Researcher: The target is a protein kinase domain-containing protein from Fusarium: MARTVRNKPTLATTYRTATGPRNVPLTDPQGHRLQSPIEIGGVSVYSRDANSVVFIPSCRFWTDGEEDDEPDASWREESQAFNCFKTSYAYNMIGEEHPRIVPVVRILGQDAWTGLPILPKPSGGSLENFLERHGDQLYAARSDVSSPPTRIKPEFLPLAYQWSLQLLSALSFLHSHNIAYGELLDANCWLSEPSLSVALAGFLGSDFSDSASGRNLPGIFFSGYEFSPASLPFERAISVPTAQTDMFMFGRLVYEIMTSYIPGYGIGRDWGETQRLMREQDWLPDLEDEFMGEILHKCWKFEYEEIEELQSEVQSFVESRGWTIRGDELEGLDIDSIRQQLEVRE

The starting minibinder is: KYKNLRHAQSDAKPLLQFVKLKLESGELSFDEVVERMANFIRAVFKKFGATEKGEEKVKELKDFAKKNKSFTRLAHLLADLVLHFVAKKDQ

Predicted structure:
């Protein structure tokens, strides 16, 4: 079959719904191509205007371009369309806002349950971009720590404590609605300026049921790409997200915030050998107590029955470090000073 | 750091979600699931100009699938075949 390369004055993305495929223009209201994406969970997030983004399913593989004729790309578009559908569905099902969940602005399309979600633009970008952009200033090599060799600097450690509390606020809220978040990755954690507060964006990997309709909206949990400790038995390493896997992912994310490394990296071993040690010898990376190491190990060993137990333990830990907690924030944390220290010419 | 690993994860999880649901519903056969996984391997390796090595990994996947009809085991093999390659590209 001959492939056609053609003019594309208006880009369209087809995604599947219960009523069949839909076309969504990939242009802003002025007709210009949408900005480069921030990839989240296999869908593209596009700047729609000065204040908003839109989640758009795409068949493109690791690209900011369009490849209409890639064989078998329909699986990517169909899956991404389902995740957009789940996100819109979750916002409607929850029906209320929370400060640590990025709110929906509106849902683009004829059906608010199946359309494309429009969210506020993250004024501070994603946590992923923040950690990458500021990495040289956030982290220092330390000879007095176990591997990996870097830790978040003392002047920024309280911000990591605050982020941990805010992430647990988000998870506690979602679990109270019987939603497992699933894809708790730094790319899905969006920051606000000037406060540097964190909130979760969308529900692309989430798992939940709608008891009113009886509908199931499944996610998938699969640890095999980054971190597969022996505490995840082989038969459970690919499953549905749960409250317990959300706590597992919380531990993984906080470890990366504290060290700039994914668990198991930066220890002087090949990645494959490290994964073998984790699976075959019950090895877990060490982390010092000031960086919540014991709590993170309990997350990875599934020693918390519910999110509130983890939340209480993190709160007590942060208080033991001399902070007064107000809600999910540290009283007296000087965010302006932190922001000034992190200014870097690019 | 870990950009290629994260991209591979970002694409693999939706793939696994898609093929698992279709296998359970009967819309795809096991052999069709294997072919979708093979195409994912090909796409990853093509991205880095390594199509010949990609076909070697596809053969490994298909040889395993002839002897083992477990979706879970197949998904782990897919991860191993892709992650070993992609992790080296991040180094």
């Amino acid at each position: 079959m001959a492939r056609t390369v053609r003019n594309k004055p208006t880009l369209a993305t087809t995604y599947r719904t219960a009523t069949g495929p839909r076309n969504v223009p990939l242009t802003d209201p002025q007709g210009h191509r949408l900005q480069s994406p921030i990839e989240i969970g296999g869908v593209s997030v596009y700047s729609r205007d000065a204040n908003s983004v839109v989640f758009i399913p795409s068949c493109r593989f690791w690209t900011d371009g369009e490849e209409d004729d890639e064989p078998d790309a329909s699986w990517r578009e169909e899956s991404q369309a389902f995740n957009c559908f789940k996100t819109s569905y979750a916002y409607n099902m929850i029906g209320e806002e929370h400060p640590r969940i990025v709110p929906v602005v509106r849902i683009l399309g004829q059906d608010a349950w199946t359309g494309l979600p429009i969210l506020p633009k993250p004024s501070g970008g994603s946590l992923e971009n923040f950690l990458e952009r500021h990495g040289d200033q956030l982290y220092a090599a330390r000879s007095d720590v176990s591997s990996p060799p870097t830790r978040i600097k003392p002047e920024f450690l309280p911000l990591a404590y605050q982020w941990s509390l805010q992430l647990l606020s988000a998870l506690s809220f979602l679990h109270s609605h019987n939603i497992a978040y699933g894809e708790l990755l730094d790319a899905n954690c969006w920051l606000s300026e000037p406060s540097l507060s964190v909130a979760l964006a969308g529900f692309l990997g989430s798992d939940f049921s709608d008891s009113a309709s009886g509908r199931n909206l499944p996610g998938i949990f699969f640890s095999g790409y980054e971190f597969s400790p022996a505490s995840l038995p082989f038969e459970r390493a690919i499953s549905v997200p749960t409250a317990q896997t959300d706590m597992f992912m919380f531990g993984r994310l906080v470890y990366e915030i504290m060290t700039s490394y994914i668990p198991g990296y930066g220890i002087g071993r090949d990645w494959g050998e490290t994964q073998r040690l984790m699976r075959e010898q019950d090895w877990l990376p060490d982390l010092e107590d000031e960086f919540m190491g014991e709590i993170l190990h309990k997350c990875w060993k599934f020693e918390y029955e519910e999110i509130e137990e983890l939340q209480s333990e993190v709160q007590s830990f942060v208080e033991s470090r001399g902070w007064t907690i107000r809600g999910d924030e540290l009283e007296g944390l000087d965010i302006d000073s932190i922001r000034q220290q992190l200014e870097v010419r690019e | 750091k870990y950009k290629n690993l994260r991209h591979a994860q970002s694409d693999a999880k939706p793939l696994l979600q898609f093929v698992k649901l279709k296998l359970e519903s009967g819309e795809l056969s096991f052999d069709e699931v294997v072919e979708r996984m093979a195409n994912f391997i090909r796409a990853v390796f093509k991205k880095f100009g390594a199509t010949e090595k990609g076909e070697e990994k596809v053969k490994e996947l298909k040889d395993f699938a002839k002897k083992n009809k477990s979706f879970t085991r197949l998904a782990h093999l897919l991860a191993d075949l892709v992650l070993h390659f992609v992790a080296k590209k991040d180094q």

All structures and changes in binding here come from computation, not measurement.

Can I order R6K with R36F without worrying about losing binding? Binder R6, in helix 1, forms salt bridges with target E128, D186 and E256 but lies near target R252. Binder R36, in helix 2, grazes target D72.

Modeller: Yes, binding is predicted to improve. K6 keeps those salt bridges without the close approach to R252, and F36 rests against target W75. Less repulsion, the new aromatic contact, or both could be responsible. This becomes the parent sequence.

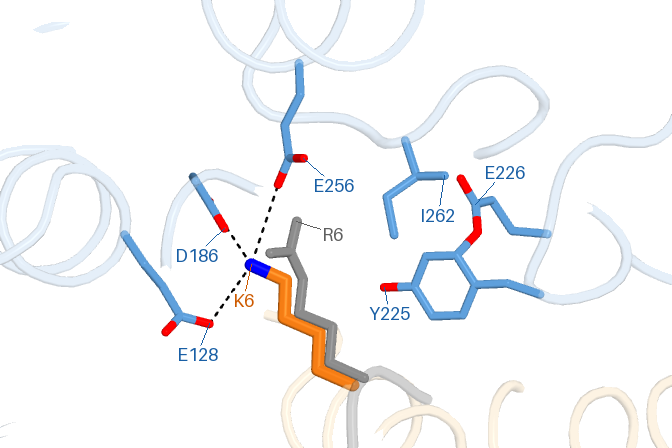
R6K near target E128, D186 and E256, with the old side chain gray, the new one orange and target residues blue. Dashes in these pictures mark polar contacts in a single prediction; the text follows the consensus of the predictions, so the two can differ.

Researcher: Would L77A be preferred over the parent sequence? Binder L77, in helix 4, has no lasting target contact.

Modeller: No, neither is predicted to bind better. Alanine makes no lasting contact either, so this position probably contributes little. The parent sequence stays.

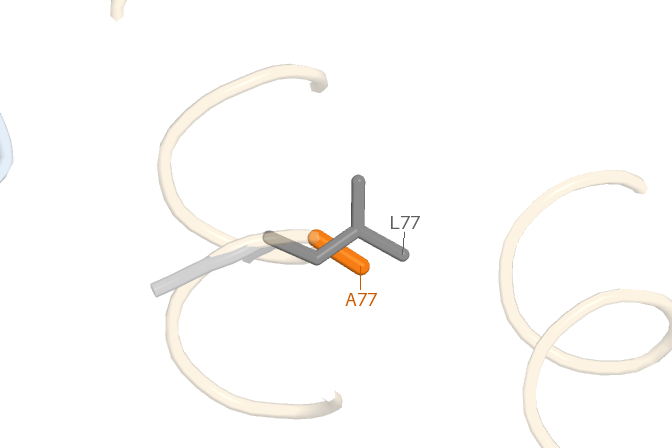
L77A, with no target residue near enough to draw.

Researcher: If we make R73Y, do we lose affinity? Binder R73, in helix 4, lies against target F234 and pairs with target E235.

Modeller: No, predicted affinity is kept. Tyrosine still meets F234, and the lost salt bridge seems dispensable. With no gain, we leave it out.

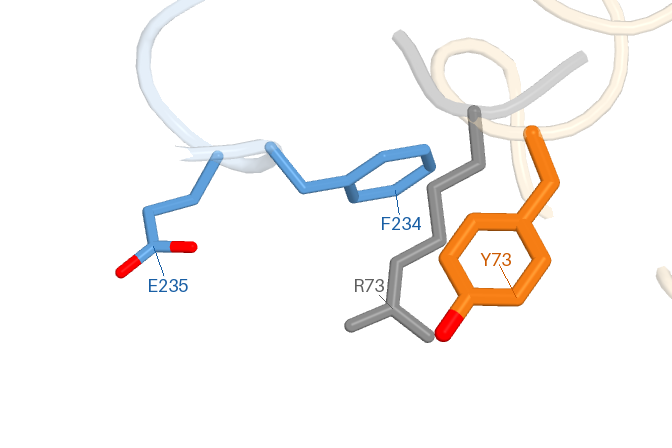
R73Y beside target F234 and E235.

Researcher: Which way does L83I shift affinity? Binder L83, also in helix 4, touches target Y225 and W271.

Modeller: Neither way, by prediction. Isoleucine is similarly sized and hydrophobic, and reaches the same rings. We keep leucine.

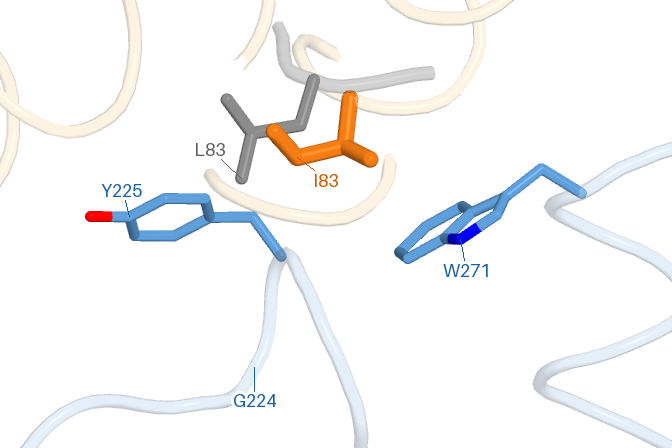
L83I beside target Y225 and W271.

Researcher: Does the N4I, H84E mutant gain or lose affinity? Near opposite ends of the binder, N4 contacts target W62 and H84 contacts target W271.

Modeller: Neither; computed affinity is conserved. I4 only brushes W62 and E84 has no stable partner, suggesting that neither original contact is essential. The parent sequence stands.

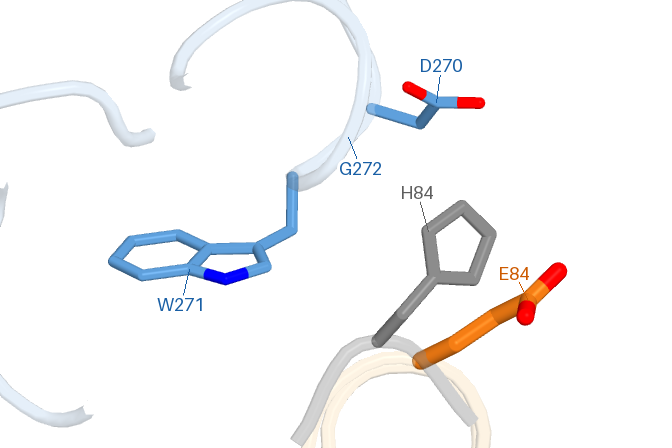
H84E near target D270, W271 and G272.

Researcher: Can I order A79G with D80E without risking binding? In binder helix 4, A79 sits against target F222 and D80 forms a salt bridge with target R279.

Modeller: Yes, binding should hold steady in the model. Glycine, lacking the methyl group, only skims target F222 and Y225, while the longer glutamate preserves the charge pair. Neither is carried forward.

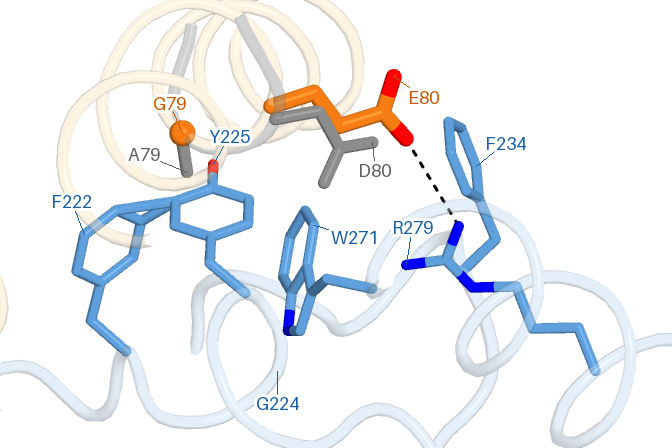
A79G and D80E near target F222, Y225 and R279.

Researcher: Would F18V with K46N be preferred for engaging the target? Binder F18, in helix 1, lies against target W75 and E78, while K46, in helix 2, hardly reaches target D69.

Modeller: No, the parent sequence is predicted to bind better, so it stays. V18 contacts target S79 instead, and N46 has no regular partner. Losing the large ring beside W75 is a plausible cause, though the paired mutations prevent a firm assignment.

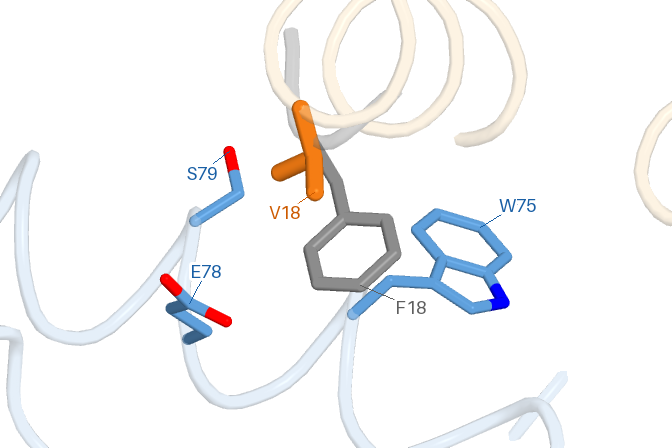
F18V near target W75, E78 and S79.

Researcher: If we make A8R, do we lose affinity? Binder A8, in helix 1, nestles against target W62.

Modeller: Yes, predicted affinity falls. R8 touches target V43 and approaches the like-charged target R60. The binder shifts, pulling its Y2 off target I262 and Y265 and its H7 off W62. Arginine is probably too bulky here, unsuitably charged, or both. Alanine stays.

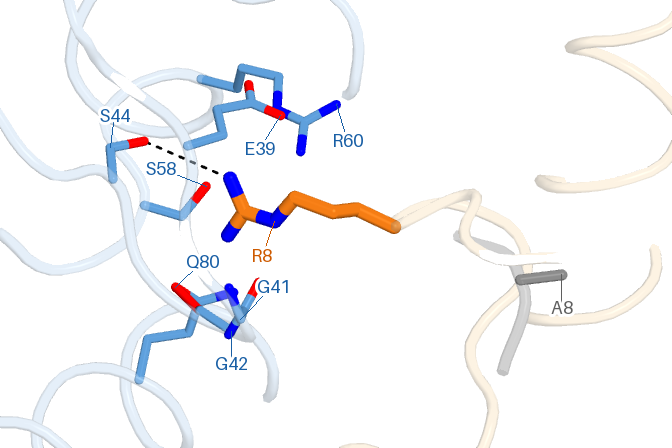
A8R near target R60, G41 and G42, with the old binder overlaid on the new pose.

Researcher: Predict how F48L shifts affinity. Binder F48, in helix 2, also leans on target W62.

Modeller: It is expected to be unchanged. Leucine keeps that contact, so a nonaromatic hydrophobic side chain apparently suffices. The parent sequence retains F48.

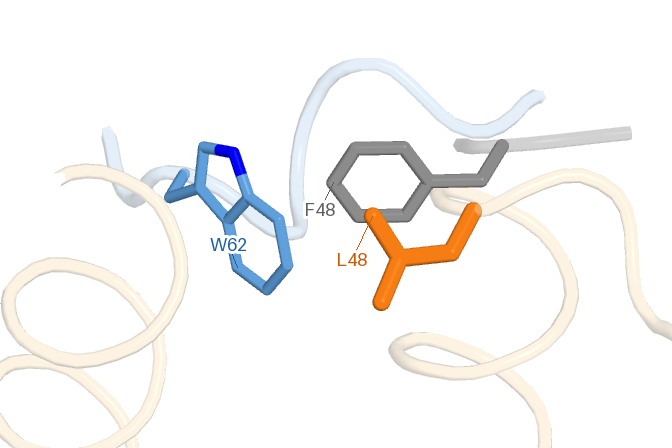
F48L beside target W62.

Researcher: Does the K22Q, A75V mutant gain or lose affinity? Binder K22, in helix 1, forms a salt bridge with target E78, and A75, in helix 4, touches target I238.

Modeller: It loses affinity in the prediction, and we drop it. Neutral Q22 gives up the salt bridge, while V75 touches target F222 as well as I238. The lost charge pair may outweigh the added contact, or valine may fit poorly; this mutant cannot distinguish them.

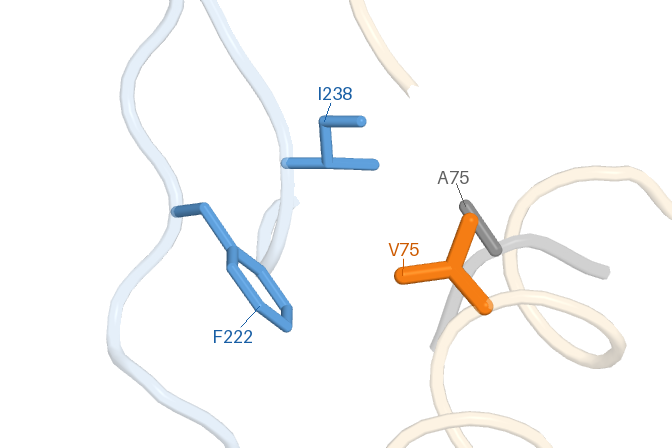
A75V beside target F222 and I238.

Researcher: Can I order P14L without worrying about binding? Binder P14 sits within helix 1, against target W75.

Modeller: Yes, predicted binding improves greatly. Leucine reaches target G42, W75, R76, S79 and Q80, and its backbone hydrogen-bonds to S79. Nearby, binder Q17 gains contact with target F82. Leucine probably fills space that proline left empty, and restoring the backbone NH may steady the helix. This is the new parent sequence.

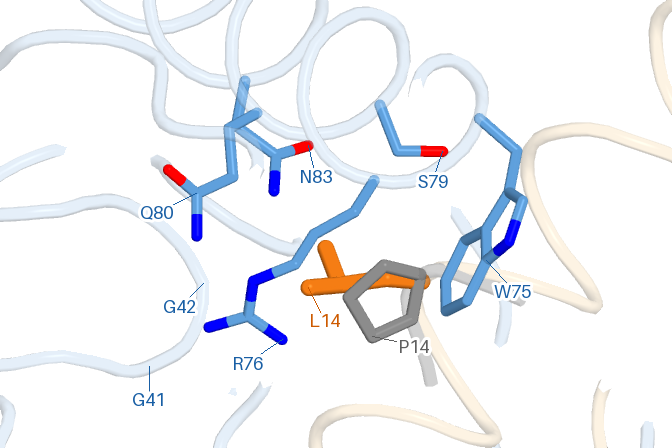
P14L among target G42, W75, R76, S79 and Q80.

Researcher: Would L15F with L16V be preferred over it? In binder helix 1, L15 contacts target W75, and L16 lightly touches target I220 and I238.

Modeller: No, they are predicted to bind about equally. F15 still meets W75 and V16 remains peripheral. Binder F36 loses its W75 contact, so the added ring may just redistribute the packing. Both leucines stay.

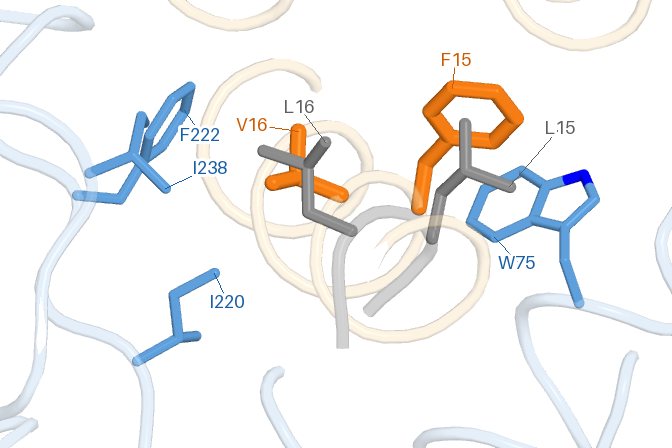
L15F and L16V near target W75, I220, F222 and I238.

Researcher: If we make E24D and L83D, do we lose affinity? Binder E24, in helix 1, has no consistent target contact, while L83 now lies against target F222 and Y225.

Modeller: No, modelled affinity is kept. D24 remains unengaged, and D83 gives up the packing and sits near negatively charged target E226. That looks unfavorable, but new polar contacts, such as binder Q9 with target R252, may compensate. Together with L83I, this suggests position 83 is tolerant. We keep the parent sequence.

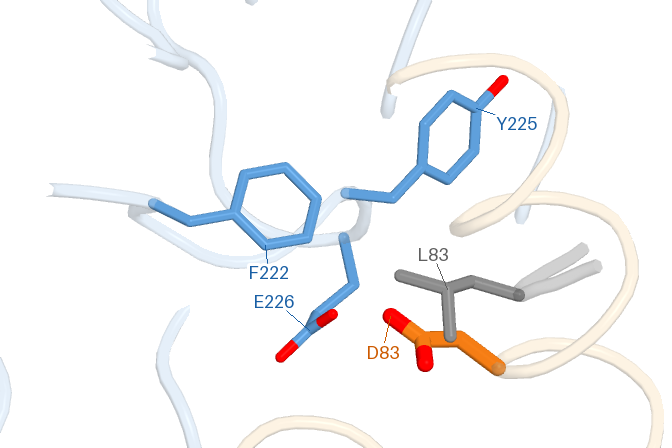
L83D near target F222, Y225 and E226.

Researcher: Which way do H7K and S10T together shift affinity? In binder helix 1, H7 rests on target W62, and S10 just brushes target G41 and G42.

Modeller: Upward, by prediction. K7 keeps the W62 contact and adds a salt bridge to target E39 and a hydrogen bond to the backbone of target I40. T10 settles against G41 and hydrogen-bonds to target E183. Lysine's reach and charge and threonine's extra methyl could each help. Both join the parent sequence.

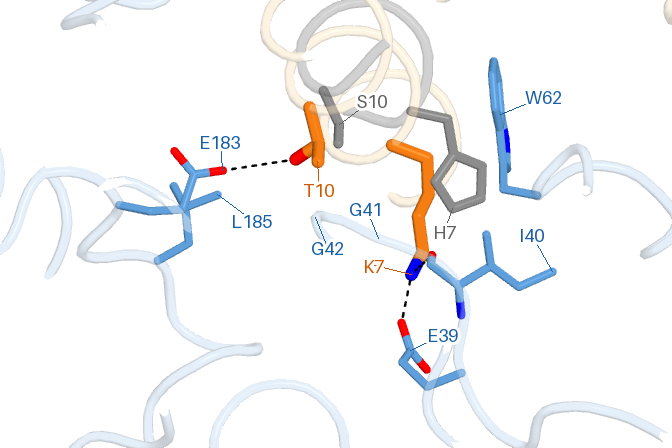
H7K and S10T near target E39, I40, G41, W62 and E183.

Researcher: Does Y2F gain or lose affinity? Binder Y2, in the N-terminal loop, lies against target Y261, I262 and Y265.

Modeller: Neither; predicted affinity is conserved. Phenylalanine keeps those contacts, suggesting the hydroxyl adds little. Y2 stays.

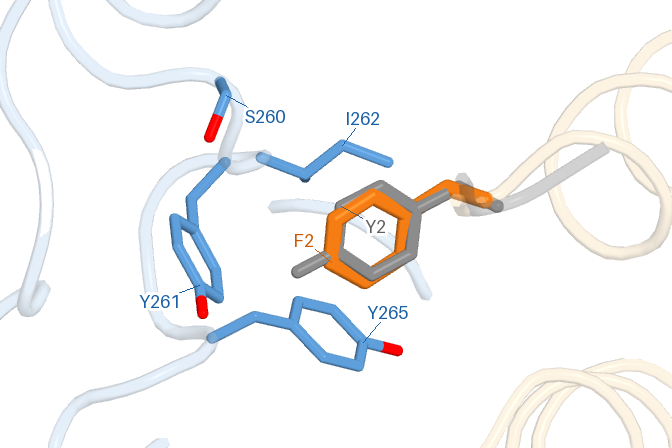
Y2F beside target Y261, I262 and Y265.

Researcher: Which design is best overall, and what does this target want?

Modeller: The best carries R6K, H7K, S10T, P14L and R36F, and is predicted to bind far better than the start, with a confidently modelled interface: KYKNLKKAQTDAKLLLQFVKLKLESGELSFDEVVEFMANFIRAVFKKFGATEKGEEKVKELKDFAKKNKSFTRLAHLLADLVLHFVAKKDQ

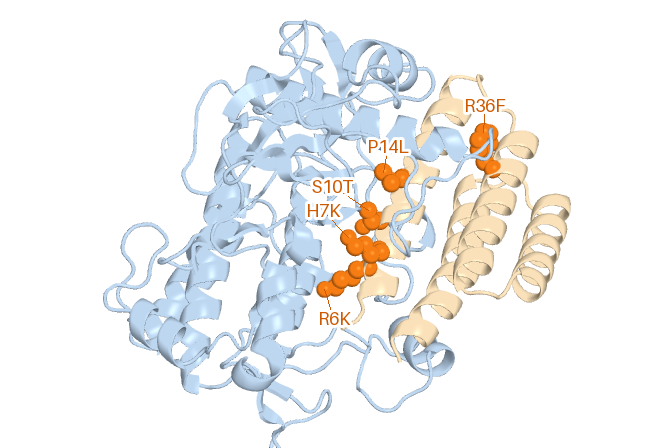
The final complex, with the target pale blue, the binder pale orange and side chains differing from the start as orange spheres.

Modeller: The predictions favor an interface built around binder helix 1. The clearest preference is leucine at 14, against target W75 and S79, with binder L15, F18, F36 and F40 also surrounding W75. They favor lysines at binder 6, 7 and 22, facing target D186 and E256, E39, and E78 respectively, and threonine at 10 by target E183. The evidence for 6, 7, 10, 18, 22 and 36 comes only from paired mutations.

Either tyrosine or phenylalanine serves at binder 2, and phenylalanine or leucine at 48. Helix 4 contacts the target's aromatic residues but tolerates most of the mutations tried. The predictions argue against proline at 14, against arginine replacing the small alanine at 8, and, less certainly, against shrinking F18, neutralizing K22 or enlarging A75.